The starting design is a 63-residue minibinder whose three helices lie against a phage envelope protein from Bacteroidota, or possibly one domain of it.

Target sequence: MFTIAEIKAAHSNVKSGADFPAYITTIHGMGVIRYDVYVSDGHTDYYGERDFKISSDGKYDQLTISDVSNPGQFKVDLKAHQQGKTDYLTFCKDAAKSGVYKWQVVMKTLTCIYFDGAGQALLAEIIPQ

Starting design: MSEELKKLLEKLKKLFRKWYDKYGERALVLIQLKQEPMADIPEPEKVIIKAQREIYEEWKARQ

Predicted starting complex, target first:
């Protein structure tokens, strides 16, 4: 079983400029099979085998998630963020406005999947390795 | 900005250039996910966003 302290230690290497794929490999080796990032406050749930789960603290004041999904606007805002046009909190506010409830990173498939509050997948991206 | 942040900026720019060289436009996914908060906000976000914007524009100009 992994702990939040071990996740924080792995994350600290990323903070010092380490390669993000190395971080993913590290936490997968510790037993993390997926993690979900919640748009409402930025907290992350980390899942292991047999329903093992731990959670991080929230990162920002709670955002209201729109009940109406707008995948088209979300795709525009995601691209802008990827290009460095918005910071992380601004991206999260944009995502909330377009109905994104959470996104999920799955270790085995190296996919990042964005979901609305009804559980519909709005967008999926492949994480390069 | 502090010397520490300047060193981080240059390290991030080298990393992002490497990712663009290897992955092309798909590097955008890795760069975006590197900002992702895990348990805390790990680093000065201005520096990451600056590196992200500058290296994207540098790469785009070469396309």
């Amino acid at each position: 079983m992994f702990t939040i302290a071990e996740i924080k230690a792995a994350h600290s290497n990323v903070k010092s400029g380490a390669d993000f794929p190395a971080y993913i490999t590290t936490i997968h080796g510790m037993g993390v099979i997926r993690y979900d990032v919640y748009v409402s406050d930025g907290h992350t749930d980390y899942y292991g085998e047999r329903d093992f789960k731990i959670s991080s603290d929230g990162k920002y004041d709670q955002l209201t998630i729109s009940d109406v999904s707008n995948p088209g606007q979300f795709k525009v805002d995601l691209k802008a963020h990827q290009q460095g046009k918005t910071d992380y909190l601004t991206f999260c506010k944009d995502a909330a406005k377009s109905g994104v409830y959470k996104w999920q990173v799955v270790m085995k498939t190296l996919t990042c999947i964005y979901f609305d509050g009804a559980g519909q997948a709005l967008l999926a991206e492949i994480i390069p390795q | 900005m502090s010397e520490e942040l300047k060193k981080l900026l240059e390290k991030l720019k080298k990393l992002f250039r490497k990712w663009y060289d290897k992955y092309g436009e798909r590097a955008l996914v890795l760069i975006q996910l590197k900002q992702e908060p895990m348990a805390d906000i790990p680093e000065p976000e201005k520096v990451i966003i600056k590196a992200q914007r500058e290296i994207y524009e540098e790469w785009k100009a070469r396309q």

Helix 2 supplies much of the interface, setting V29, L30 and L33 against a nonpolar patch formed by target F20, P21, I127 and P128. Helix 1 touches the target's C-terminal end and the stretch around its G17, while helix 3 follows target H81 through Y88. All structures and effects on binding described here come from computational prediction, not measurement. Every mutation is in the binder and is made on the template, meaning the best design so far.

What happens with L15Y in helix 1 and L30R in helix 2? Predicted binding is greatly reduced, and both are dropped. Binder L15 only grazes the target, whereas L30 rests on target P21 and P128. A charge may be unwelcome against those prolines, but the design has no reliable pose, and neither mutation is tested alone.

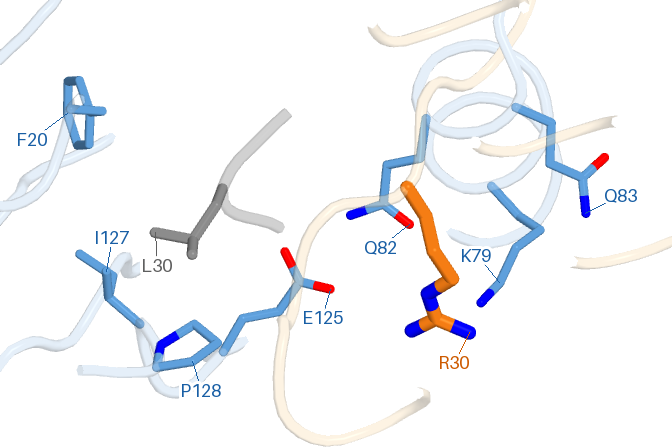
L30R is overlaid on the template's pose near target F20, I127 and P128, with the old side chain gray, the new one orange and target residues blue. Here and below, any dashes link polar atoms that lie close in one sampled model; only those that persist from model to model count as bonds in the text.

How does K34N in helix 2 fare? It is predicted to improve binding and enters the template. The lysine hydrogen-bonds to the backbone of target V14 and A18, while the shorter, neutral asparagine lies against target F20. Binder Q35 and P37 gain contacts as W19 loses some, so the benefit may come from helix 2 settling differently.

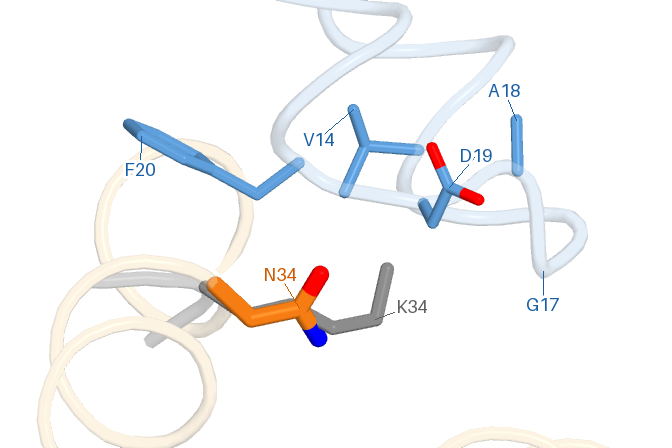
K34N is shown with target V14, A18, D19 and F20.

What if helix 2 takes both V29I and M38F? The pair is predicted to be very damaging and is not kept. In the template, V29 sits by target I127 and P128, and M38 hardly reaches target V14. Added bulk could crowd either site, but no dependable complex emerges to show where.

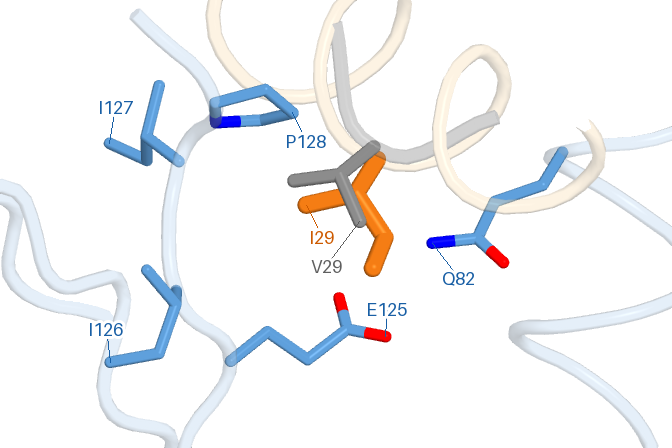
V29I is overlaid on the template's pose beside target E125, I127 and P128.

What does L28K do in helix 2? This design is expected to be a much weaker binder, so the template stands. The leucine leans on target Q82 and Q83, and the lysine design cannot be placed with confidence. Repulsion from nearby target K79 is a plausible cause.

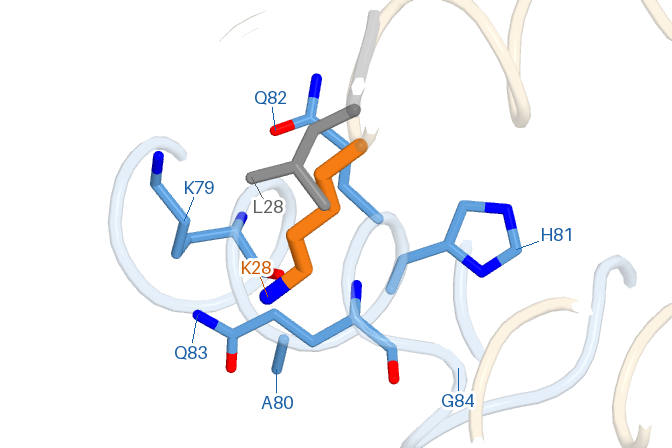
L28K is laid onto the template's pose near target K79, Q82 and Q83.

And P44R, in helix 3? It is predicted to be advantageous and is carried forward. The proline makes no consistent contact, and the arginine merely brushes target K15. Elsewhere, binder E36 takes over from Q35 against target Y88. These contacts do not readily explain the gain.

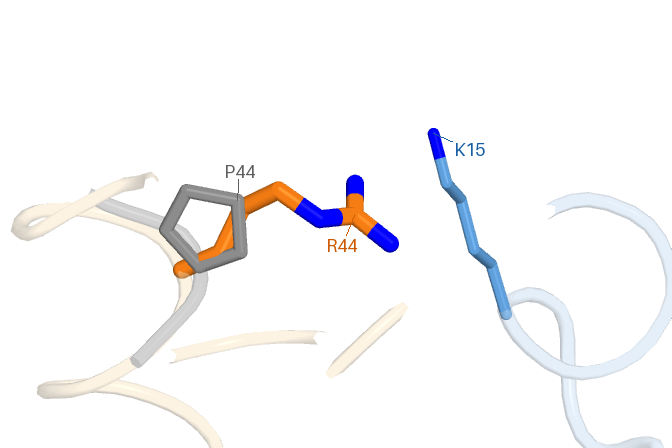
P44R is shown with target K15.

How does helix 2 respond to Q32H? Predicted binding is reduced, and glutamine stays. Both side chains touch target L78 and hydrogen-bond to target Y114, but histidine trades target Q82 for H81, F91 and W103. Binder Q52 also loses its hydrogen bond to the backbone of target Q82. The rigid ring may gain its packing at the expense of neighboring contacts.

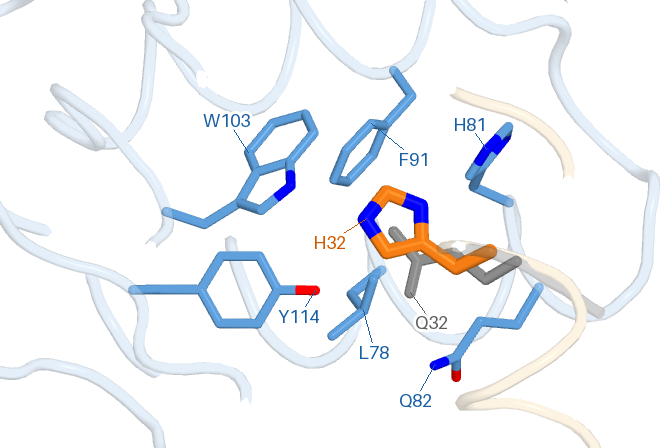
Q32H is shown among target L78, H81, Q82, F91, W103 and Y114.

What comes of pairing L28Q in helix 2 with Y56L in helix 3? Together they are predicted to boost binding, and both join the template. Position 28 swaps nonpolar packing for a hydrogen bond to target K79, a natural partner for a neutral amide. Binder L56 still touches target Q83, without the tyrosine's hydrogen bond. Binder Q32 gains a hydrogen bond to target Q82, and binder D40 a salt bridge to target K15. Neither mutation can be credited alone.

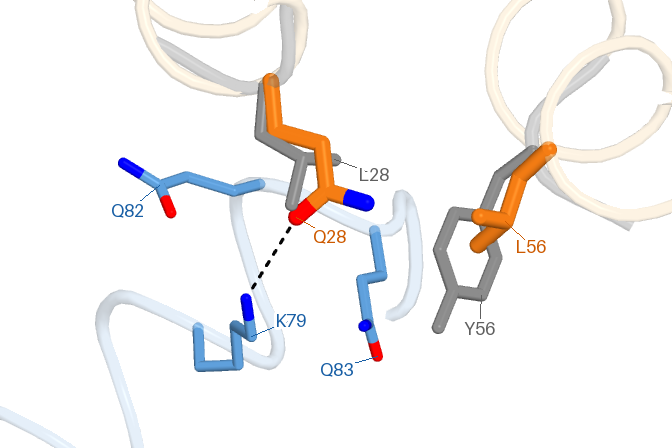
L28Q and Y56L are shown with target K79, Q82 and Q83.

Do Q32N in helix 2 and D40Q in the following loop make a difference? They are predicted to impair binding and are set aside. The shorter N32 hydrogen-bonds to target H81 instead of Q82 and Y114. Neutral Q40 gives up the salt bridge to target K15 and lies against target K59. Either loss could matter, as could binder N34 parting from target F20.

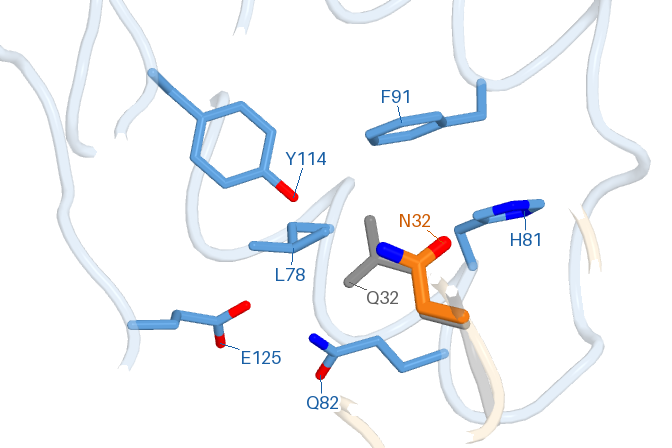
Q32N is shown with target H81, Q82 and Y114.

What about Y23S in helix 1 with E36W in helix 2? Predicted binding is sharply reduced, and neither is retained. The binder's Y23 covers target P128 and Q129, and its E36 meets target Y88. Serine may be too small or tryptophan too large, though the lack of a trustworthy pose leaves this open.

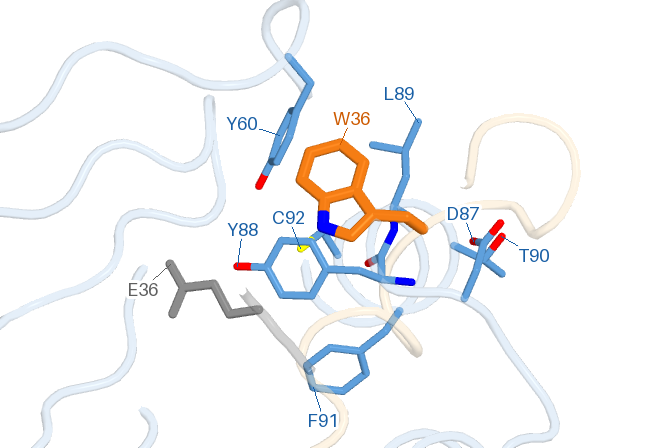
E36W is overlaid on the template's pose near target D87, Y88 and F91.

How does L33I, a swap between isomers in helix 2, turn out? It is predicted to be tolerated, with no clear gain, so the template keeps leucine. Isoleucine still meets target I127 but exchanges target F20 for I24 and C112. This nonpolar site appears to accept either shape.

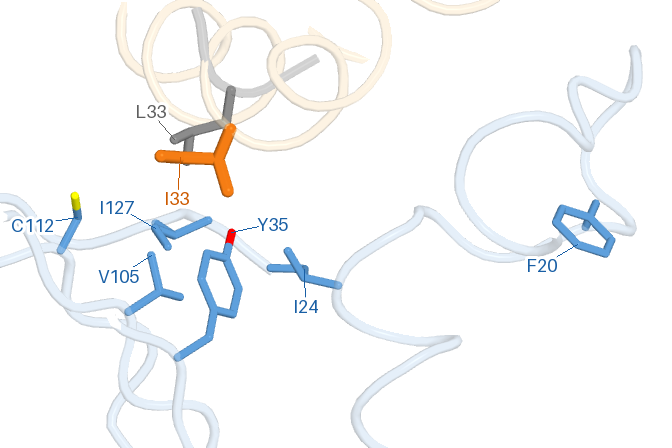
L33I is shown among target F20, I24, C112 and I127.

What follows from K11H in helix 1 plus E36I in helix 2? The design is expected to be a weaker binder and is discarded. Histidine loses the lysine's hydrogen bond to the backbone of target S16 and only skims target A18. Isoleucine keeps target Y88 and adds W103, but binder D40 loses its salt bridge. The lost polar contacts may outweigh the added packing.

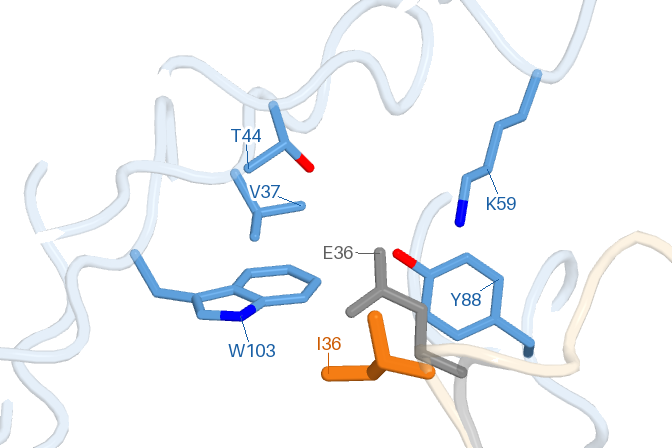
E36I is shown with target Y88 and W103.

Where do P37A in helix 2 and E45Y in helix 3 lead? They are predicted to diminish binding greatly, leaving the template as it is. Alanine retains the proline's contacts with target H11 and V14 but not K15. Tyrosine removes a negative charge near target D87 and preserves the hydrogen bond to the backbone of target Y88. However, binder I49 leaves target G84 and D87, which suggests that helix 3 sits less well.

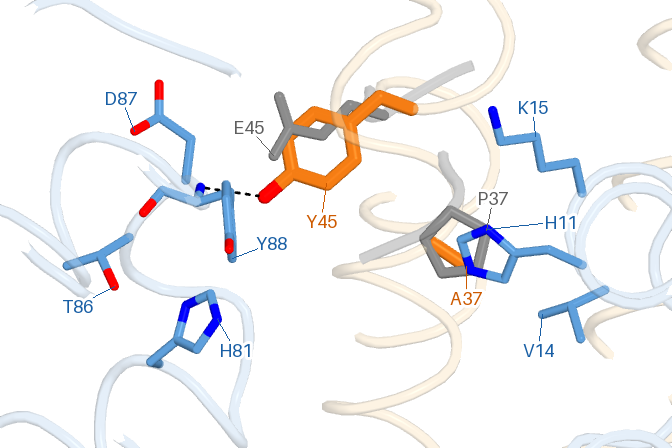
P37A and E45Y are shown with target H11, V14, K15, D87 and Y88.

What does V29I do by itself? Predicted binding is essentially unchanged, and valine remains. Isoleucine holds on to target I127 and P128 and also reaches E125. This points to M38F, or the combination, as the problem in the earlier pair, although the template has since changed.

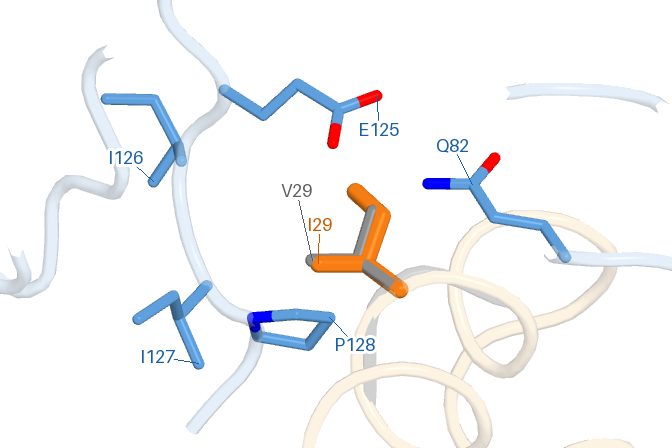
V29I is shown beside target E125, I127 and P128.

How do the helix 2 neighbors E36Q and P37L perform together? Predicted binding is improved, and this design becomes the template. Binder Q36 touches target W103 as well as Y88. Binder L37 keeps target H11 and V14, trades target K15 for F20 and Y23, and hydrogen-bonds through its backbone to target H11. Leucine plausibly suits these aromatic rings, but its share cannot be separated from the glutamine's. The gain comes even though binder Q28 loses its hydrogen bond to target K79.

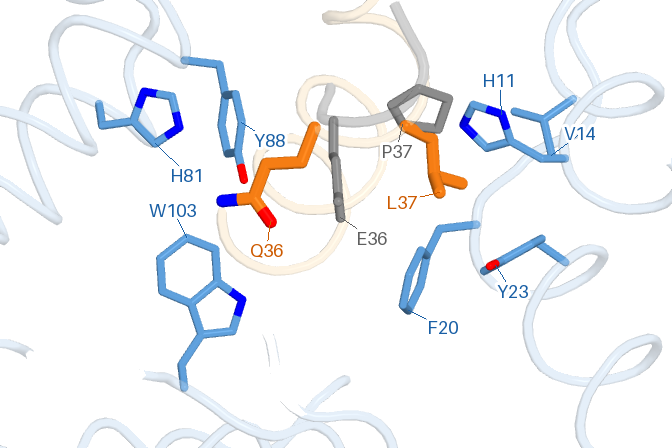
E36Q and P37L are shown with target H11, V14, F20, Y23, Y88 and W103.

What if L37R in helix 2 accompanies D40S in the loop? The combination is predicted to be severely damaging and is rejected. Arginine brings a charge to the leucine's largely nonpolar site, and serine cannot form the salt bridge to target K15. Either could be responsible, and the design's pose is too uncertain to tell.

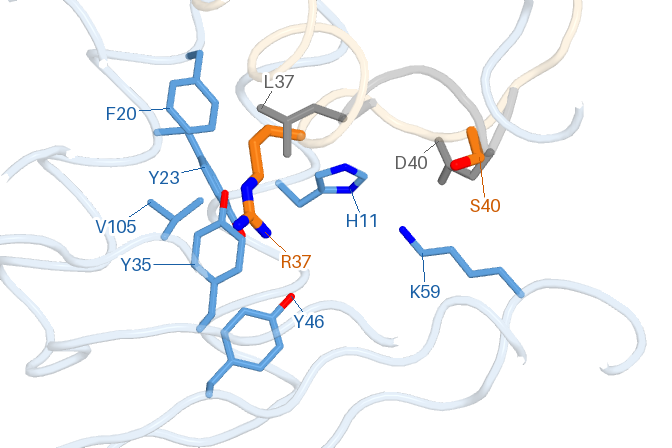
L37R and D40S are laid onto the template's pose near target H11, F20, Y23 and K59.

What is the effect of Q28L with Q35E, both in helix 2? They are predicted to impair binding, so both glutamines stay. The restored leucine rests on target Q82, which Q28 only grazes. Position 35 moves its hydrogen bond from the backbone of target T86 to target H81. A negative charge near target D87 may be unfavorable, but the contacts give no clear explanation.

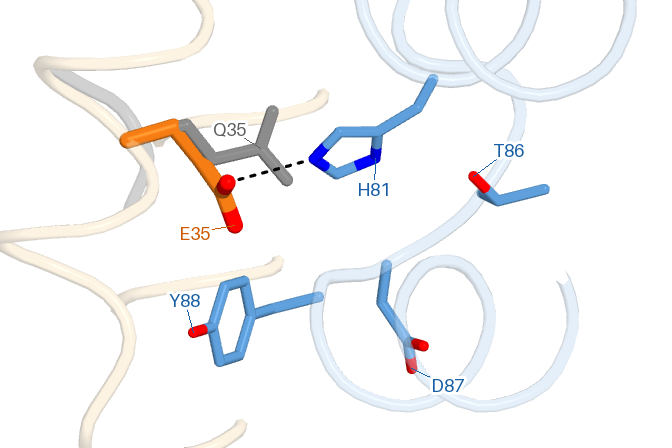
Q35E is shown with target H81, T86, D87 and Y88.

How does L30F in helix 2 compare? It is expected to give a weaker binder and is not adopted. Phenylalanine keeps the leucine's contacts with target P21 and P128 and adds F20 and I127. Lost packing therefore does not explain the result, and the larger ring may simply fit less comfortably.

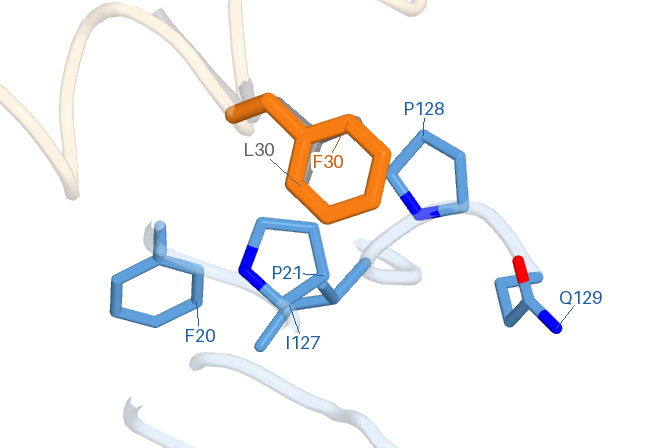
L30F is shown among target F20, P21, I127 and P128.

The best design overall carries L28Q, K34N, E36Q, P37L, P44R and Y56L. It has a confidently modelled interface and is expected to be a much stronger binder than the starting design.

Final design: MSEELKKLLEKLKKLFRKWYDKYGERAQVLIQLNQQLMADIPEREKVIIKAQREILEEWKARQ

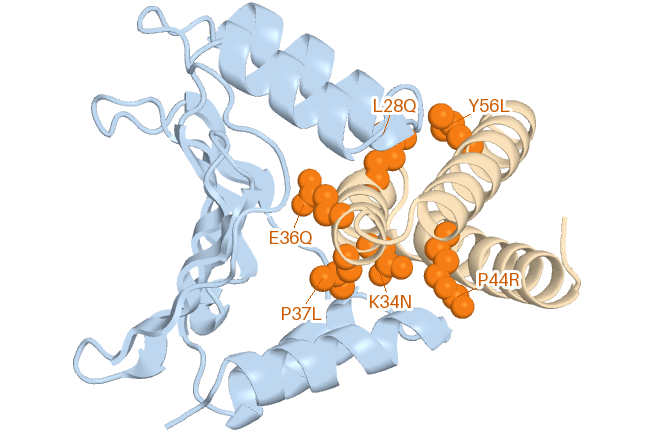
The final complex is shown with the target pale blue, the binder pale orange and the side chains that differ from the start as orange spheres.

Against this target, the predictions favor a helix that presents medium-sized aliphatic side chains at binder positions 29, 30, 33 and 37 to the surface around target F20, P21, Y23, I127 and P128. Isoleucine is tolerated at 29 and 33. Around this core they favor neutral amides: asparagine at 34, glutamine at 32 and, on the evidence of paired mutations, glutamine at 28, 35 and 36. Arginine is preferred to proline at 44, for unclear reasons. Binder K11, Y23 and D40 appear worth keeping, though none is changed alone.

The predictions argue against lysine at 28, near target K79, and against phenylalanine at 30 or histidine at 32, even though those rings touch more of the target. Less certainly, because each comes with a second mutation, they also disfavor arginine at 30 or 37 and large aromatic side chains at 36 or 38.